# Substitutions in a minibinder against a bacterial ABM domain-containing protein

The target was a bacterial ABM domain-containing protein.

Target sequence: MREHRDKGDPSYYAVIFTSKRTQGDKGYAAMAQHIEELAREQPGFLGIESTQNQQLGITISYWSSLEAIKAWREHPAHKVAQKRGKNEWYKYYAVRICKVESERFFEAN

Starting binder sequence: QLDSEIVALIKRLDGRALRYFDEHGASMRVRKRFNRKKSAQLEPLIEEVLATPGLSDAEKFARINQGAQVIFAEEMRRADARIRAEAQ

The predicted pose of the binder on its target:
């Protein structure tokens, strides 16, 4: 679920992770939960959203700065999960770092 | 499984540090330095132990746990000194 930002904030960043999984869980669900919980505690973390089906996984995380993204990418626990993902969970994936220039929000009553 | 246990360990230690920093009003500067220093030491520890032949998963975890405890204790001691210095 994407978390709201104060409209007064000038800009922030999105890290878009798209992937195709190998077959089987292979410990993916448990590790993904650990990593998401850890990400929420990182300096500069603003929010995370994800969805998956049989063809595609998409995770978008939101960060206040490029420095926060770099620190998270290099976090030792995150690196453990990244290495395991390359070896076991993903057929392929892509990571894109984007600056968010504007947003609009809608909520139904 | 070993990878999940390593992540859980680091998560627990990070959580203890975060609570300590919140409790003592640590500045963002102190927190960022702590995170940078402990991460720089944890990475080679984990890599070296995981690459060591002849160790069971339990032995690998025990070495990583022991090393991580030392790294966190040392860096927390340094962070605490900086908290006190900034309060003056």
């Amino acid at each position: 679920m994407r978390e709201h930002r104060d409209k007064g904030d000038p800009s922030y960043y999105a890290v878009i992770f798209t992937s195709k999984r190998t077959q089987g869980d292979k410990g993916y669900a448990a590790m993904a939960q650990h990593i998401e919980e850890l990400a929420r505690e990182q300096p500069g973390f603003l929010g995370i959203e994800s969805t998956q089906n049989q063809q595609l996984g998409i995770t978008i995380s939101y960060w206040s700065s490029l420095e926060a993204i770099k620190a998270w990418r290099e976090h030792p626990a995150h690196k453990v999960a990244q290495k395991r993902g390359k070896n076991e969970w993903y057929k392929y994936y892509a990571v894109r770092i984007c600056k968010v220039e504007s947003e609009r929000f809608f909520e139904a009553n | 499984q070993l990878d999940s246990e390593i992540v859980a360990l680091i998560k627990r230690l990070d959580g203890r540090a975060l609570r300590y920093f919140d409790e003592h009003g640590a500045s963002m500067r102190v927190r960022k330095r702590f995170n940078r220093k402990k991460s720089a030491q944890l990475e080679p520890l984990i890599e070296e132990v995981l690459a060591t032949p002849g160790l069971s998963d339990a032995e690998k975890f025990a070495r990583i746990n022991q090393g991580a405890q030392v790294i966190f204790a040392e860096e927390m001691r340094r962070a605490d000194a900086r908290i006190r210095a900034e309060a003056q």

All structures and binding effects described here were computed rather than measured.

## The binder's N-terminus and the contact faces of helices 1 and 2

In round 1, the predicted verdict on serine in place of binder Gln1 was essentially unchanged binding. Both side chains hydrogen-bonded to target Arg84 from the N-terminal loop, so the smaller polar residue apparently did the same job. The starting design remained the reference, the best design so far.

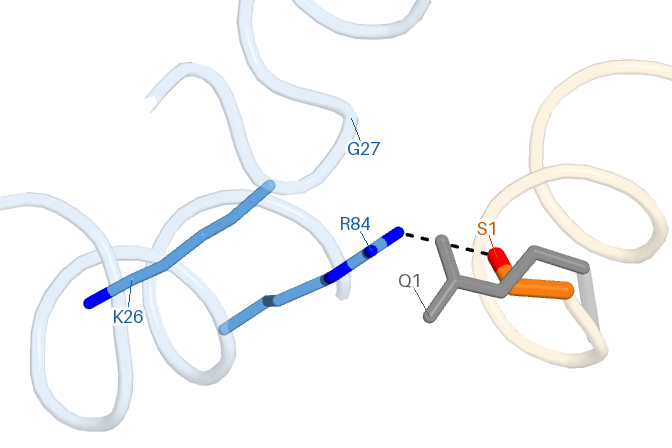
Serine (orange) in place of binder Gln1 (gray), with target Lys26, Gly27 and Arg84 in blue. In every panel, a dashed line is a polar contact in that particular model; the description keeps to bonds found in a majority of the models.

In round 2, asparagine in place of binder Lys11 was predicted to strongly disfavor complex formation relative to the reference. On helix 1, the lysine had formed a salt bridge with target Glu37 and rested against target Leu38. The variant could not be placed reliably, perhaps because asparagine was too short to reach these partners.

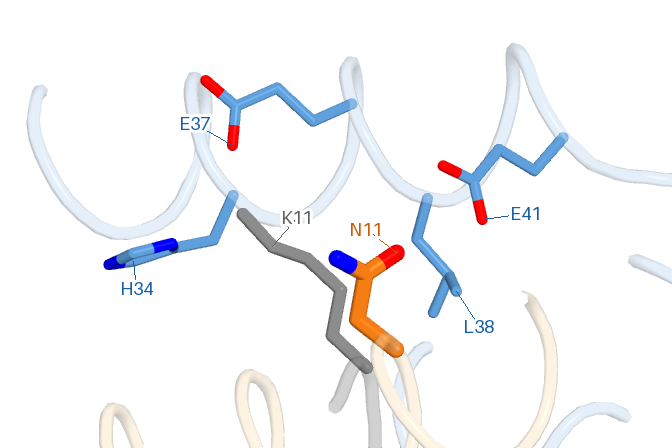
Asparagine in place of binder Lys11, with target His34, Glu37, Leu38 and Glu41.

For threonine in place of binder Ile10, in round 3, binding was expected to fall. This helix 1 isoleucine had lain against target Pro76 and Ala77, and no dependable arrangement emerged for the variant. Threonine kept the branched shape but added a hydroxyl, probably a poor match for that nonpolar patch.

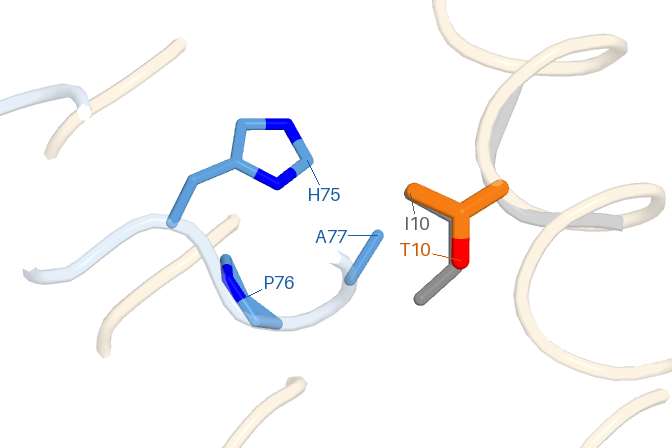
Threonine in place of binder Ile10, overlaid on the reference pose, with target His75, Pro76 and Ala77.

Taken on its own, tyrosine in place of binder Asp3 appeared to disfavor modelled binding in round 4. The aspartate, early in helix 1, had contacted target Val80 and formed a salt bridge with target Arg84. The variant's binding geometry was uncertain, but removing the charge that paired with the arginine was a plausible cause.

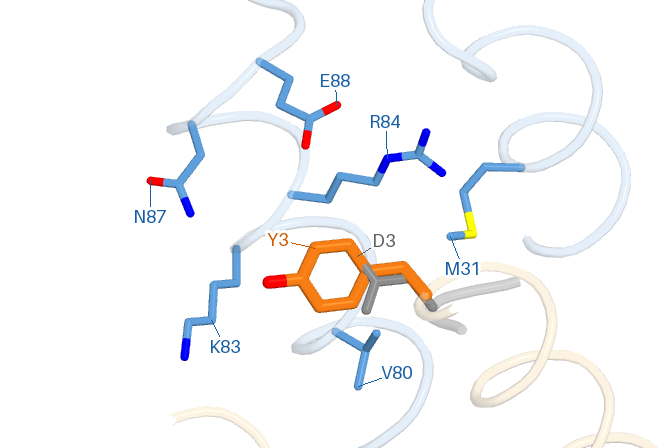
Tyrosine in place of binder Asp3, with target Met31, Val80, Lys83 and Arg84.

In round 5, the design with leucine in place of binder Ser39 was predicted to bind far worse than the reference. The serine, on helix 2, had sat against target Pro76. No convincing complex was obtained with leucine, suggesting that this spot had little room for a larger side chain.

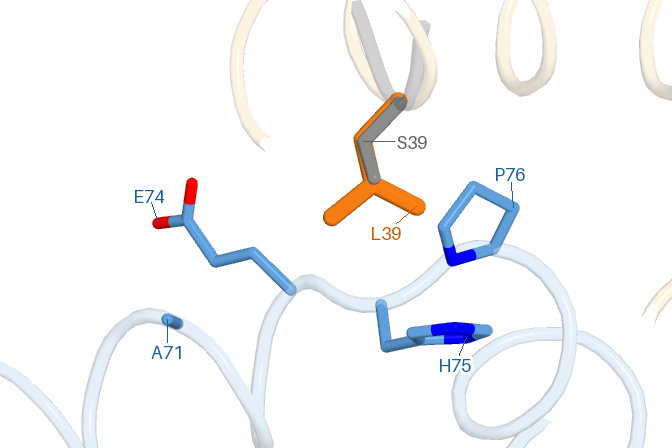
Leucine in place of binder Ser39, overlaid on the reference pose, with target Ala71, Glu74, His75 and Pro76.

## Positions facing target Met31, Pro76 and Arg84

With leucine in place of binder Ser4, in round 6, predicted binding moved sharply upward. From helix 1, serine had only grazed target Met31, His34 and Arg84, whereas leucine nestled against target Ala30, Met31 and His34. Burial of this largely nonpolar surface probably explained the gain. Elsewhere, binder Lys38 gained a hydrogen bond to target His75, and binder Val7 lost contact with target His34. This variant became the reference.

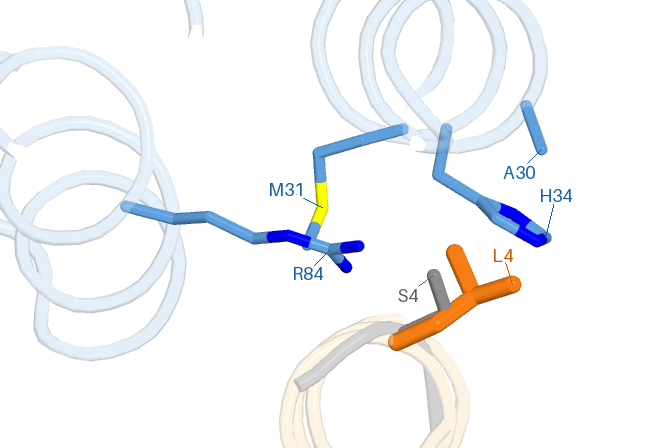
Leucine in place of binder Ser4, with target Ala30, Met31, His34 and Arg84.

The computed verdict on phenylalanine in place of binder Leu42, in round 7, was little change in binding. Either residue leaned on target Pro76 from helix 2, so the ring seemed to add nothing useful. The hydrogen bond from binder Lys38 to target His75 disappeared, and the substitution was not kept.

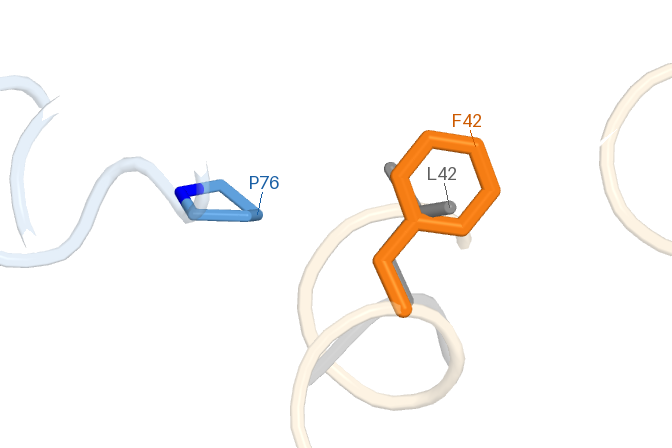
Phenylalanine in place of binder Leu42, with target Pro76.

Relative to the reference, lysine in place of binder Ile10 was predicted in round 8 to disfavor complex formation markedly. The variant had no reliable placement. Setting a charge where isoleucine had covered target Pro76 and Ala77 would likely mean stripping water from it without compensation, in line with the earlier result for threonine.

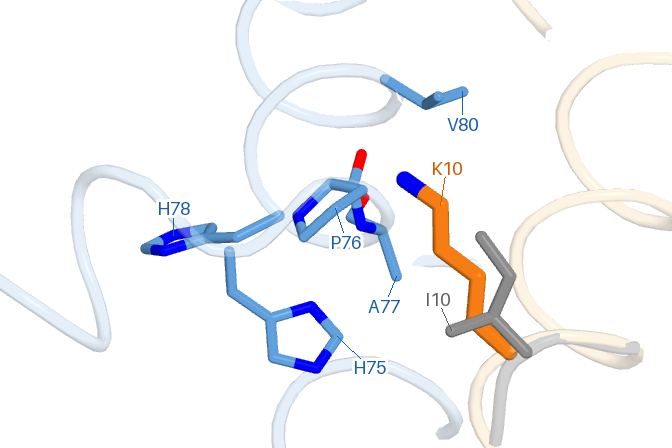
Lysine in place of binder Ile10, overlaid on the reference pose, with target His75, Pro76, Ala77 and Val80.

For leucine in place of binder Asp3, in round 9, binding was expected to fall steeply. In the reference, aspartate both touched target Arg84 and formed a salt bridge with it. Leucine contacted target Val80 and Arg84 but could not pair with the charge. As with tyrosine, extra bulk seemed unable to replace the carboxylate.

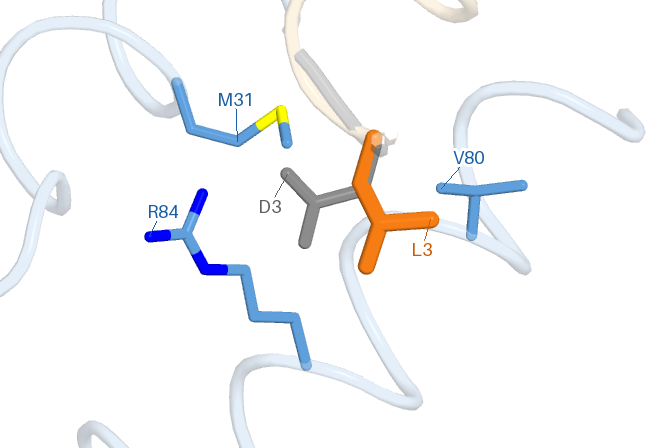
Leucine in place of binder Asp3, with target Met31, Val80 and Arg84.

On its own, aspartate in place of binder Gln1 appeared to favor computed binding strongly in round 10. By this stage the glutamine only brushed target Arg84, while aspartate formed a salt bridge with it. Since neutral serine had made little difference earlier, the negative charge was the likely benefit. Although binder Lys38 lost its hydrogen bond to target His75, this design became the reference.

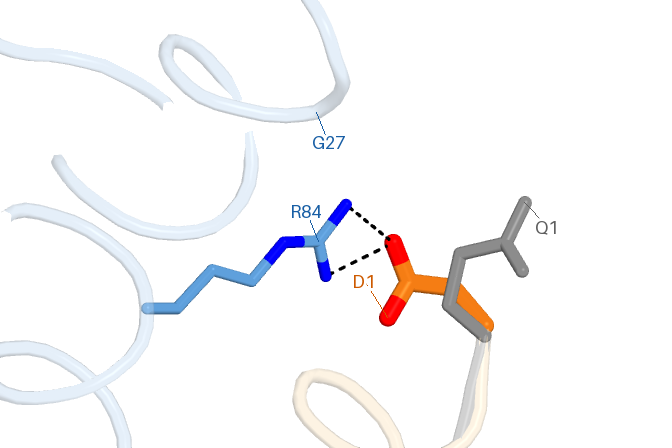
Aspartate in place of binder Gln1, with target Gly27 and Arg84.

In round 11, the design with phenylalanine in place of binder Leu4 was predicted to bind about as well as the reference. The ring kept leucine's contacts with target Ala30, Met31 and His34 and extended to target Gly27 and Arg84, while binder Lys11 gained packing against target Glu37. The wider footprint brought no evident advantage, suggesting that leucine already covered the useful surface. Leucine was retained.

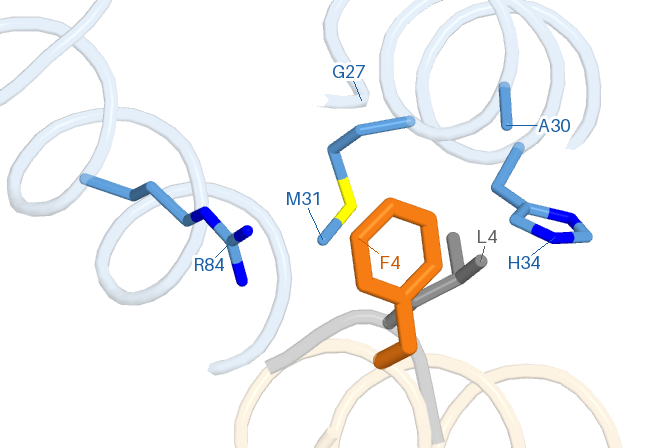
Phenylalanine in place of binder Leu4, with target Gly27, Ala30, Met31, His34 and Arg84.

## The target surface from Glu74 to Lys79

With asparagine in place of binder Glu43, in round 12, the direction of predicted binding was upward. The glutamate, on helix 2, had lain against target Lys79 in a salt bridge. Asparagine gave up that charge pair but still touched the lysine, reached target Pro76 and hydrogen-bonded to the backbone of target Glu74. An amide can donate a hydrogen bond where a carboxylate cannot, which may have suited this site.

Contacts also shifted along helix 1: binder Val7 regained target His34 as binder Leu4 lost it, and binder Lys11 gained packing against target Glu37. The substitution was carried into the new reference.

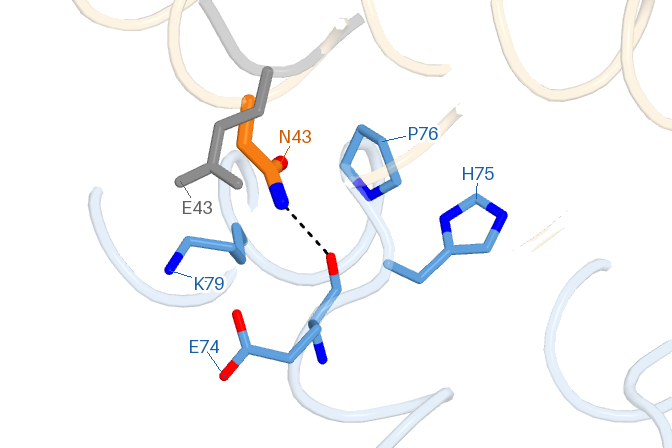
Asparagine in place of binder Glu43, with target Glu74, His75, Pro76 and Lys79.

In round 13, the predicted verdict on valine in place of binder Ile10 was roughly unchanged binding. Valine still met target Ala77 but no longer reached target Pro76. Because similarly sized threonine had fared worse, nonpolar character seemed to matter more here than exact size. Isoleucine stayed.

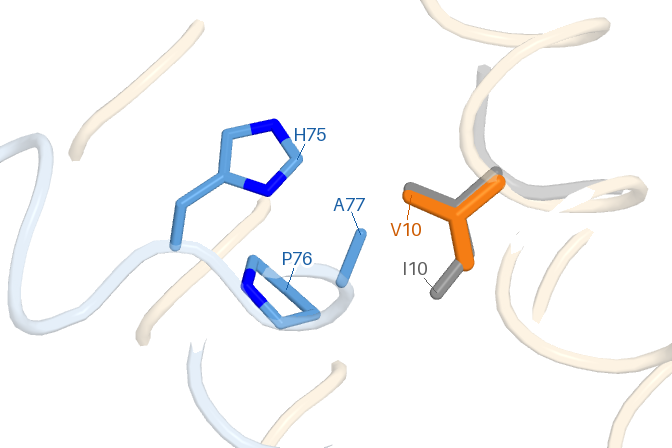
Valine in place of binder Ile10, with target His75, Pro76 and Ala77.

## Helix 1 along target His34 to Glu41, and the surface of helix 2

In round 14, methionine in place of binder Lys11 was predicted to leave complex formation largely unaffected. Lysine had hydrogen-bonded to target His34, formed a salt bridge with target Glu37 and lain along target Glu37 and Leu38. Methionine simply packed against target His34 and Leu38, suggesting that a long side chain could manage without the charge. The reference kept its lysine.

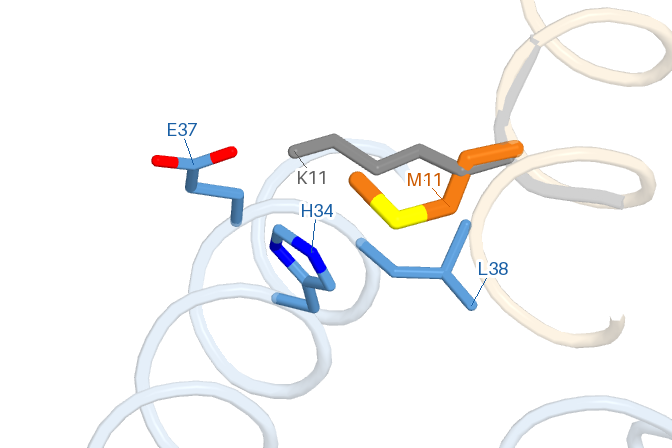
Methionine in place of binder Lys11, with target His34, Glu37 and Leu38.

For tryptophan in place of binder Val7, in round 15, binding was expected to drop sharply. Valine had fitted among target Met31, His34, Ala77 and Val80, whereas tryptophan engaged only the histidine, touching it and hydrogen-bonding to its backbone. Binder Leu4 lost target Ala30, and binder Ile10 lost target Pro76. Binder Lys11 lost its hydrogen bond to target His34, though it gained a salt bridge with target Glu41. The indole was probably too large for the pocket and displaced helix 1.

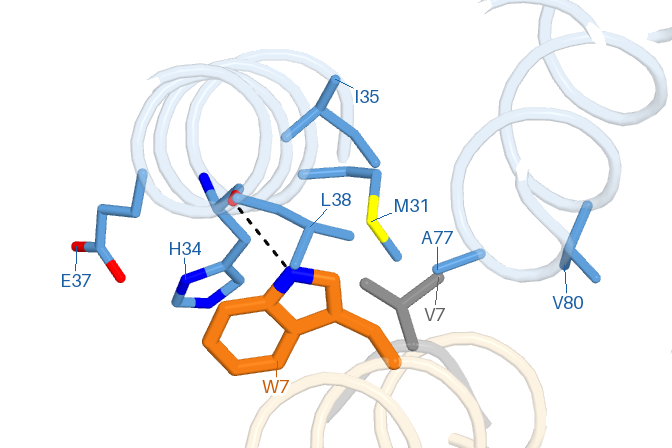
Tryptophan in place of binder Val7, with target Met31, His34, Ile35, Ala77 and Val80.

Taken alone, phenylalanine in place of binder Leu18 appeared neutral for modelled binding in round 16. Both residues rested on target Glu41 from farther along helix 1, and binder Lys11 gained packing against target His34. A charged neighbor presumably offered the ring little extra nonpolar surface, and the reference stood.

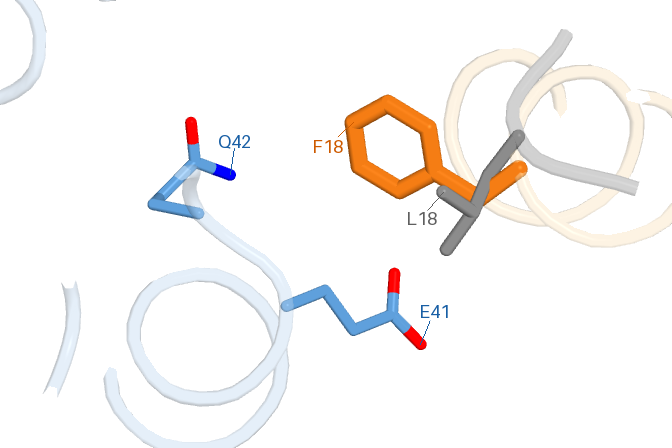
Phenylalanine in place of binder Leu18, with target Glu41 and Gln42.

In round 17, the design with glutamine in place of binder Lys11 was predicted to bind about as well as the reference. Glutamine exchanged the salt bridge with target Glu37 for a hydrogen bond, while preserving the bond to target His34 and the contact with target Leu38. It is only a methylene longer than asparagine, which pointed to reach as the main requirement here. The substitution was not carried forward.

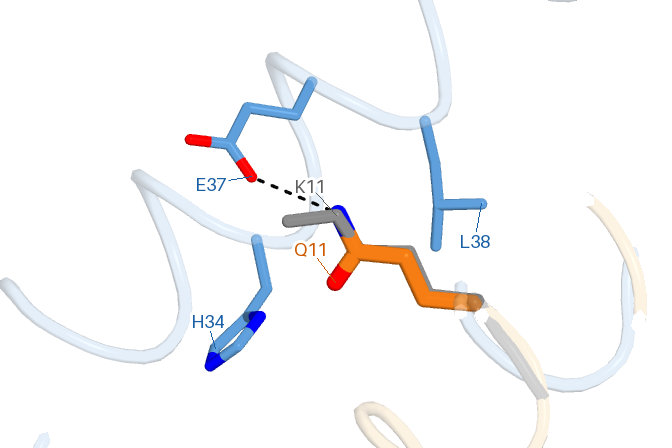
Glutamine in place of binder Lys11, with target His34, Glu37 and Leu38.

With glutamate in place of binder Arg33, in round 18, predicted binding moved in neither direction to any clear degree. Neither residue made lasting contact with the target from this helix 2 position, which probably explained why a charge reversal was tolerated. Arginine was retained.

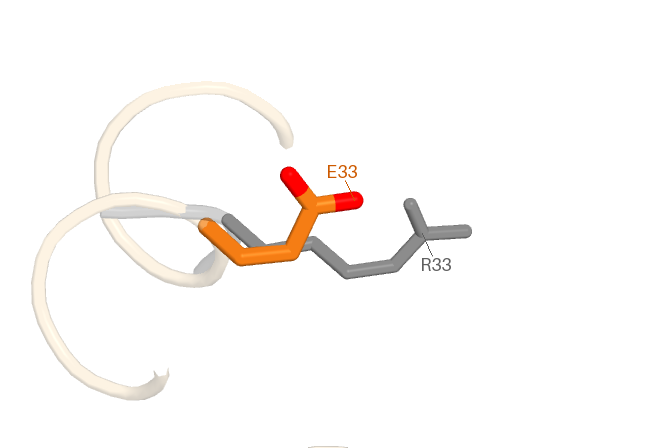
Glutamate in place of binder Arg33, with no target residue near enough to be drawn.

## The complete interface

The best design overall came from round 12 and carried aspartate in place of Gln1, leucine in place of Ser4 and asparagine in place of Glu43. It was predicted to bind far better than the starting design, and its interface was modelled with confidence.

Final binder sequence: DLDLEIVALIKRLDGRALRYFDEHGASMRVRKRFNRKKSAQLNPLIEEVLATPGLSDAEKFARINQGAQVIFAEEMRRADARIRAEAQ

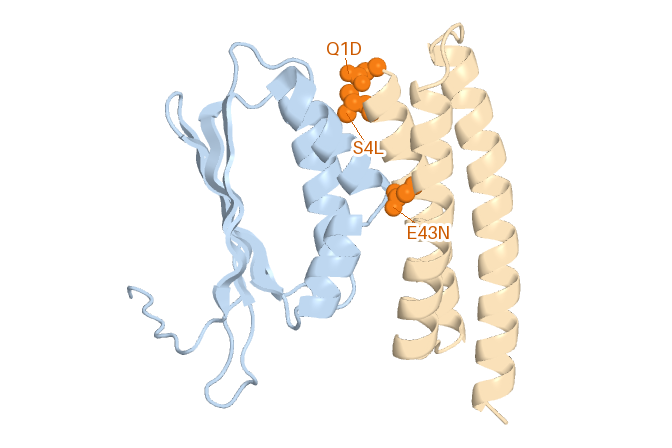
The whole final complex, with the target in pale blue, the binder in pale orange and the side chains that differ from the start as orange spheres.

The predictions favored a nonpolar stripe on binder helix 1. It comprised leucine or phenylalanine at position 4 against target Ala30 and Met31, a compact valine at position 7 among target Met31, His34, Ala77 and Val80, and isoleucine or valine at position 10 beside target Ala77. At one end, they favored aspartates at binder positions 1 and 3, paired with target Arg84. At the other, binder position 11 appeared to need a side chain long enough to reach target His34 and Leu38, whether charged or not.

On binder helix 2, the predictions favored surrounding target Pro76 with a small serine at position 39, leucine or phenylalanine at position 42, and an asparagine at position 43 that also reached the backbone of target Glu74. They argued against bulk at binder positions 7 and 39, polarity or charge at position 10, a short side chain at position 11 and loss of the carboxylate at position 3.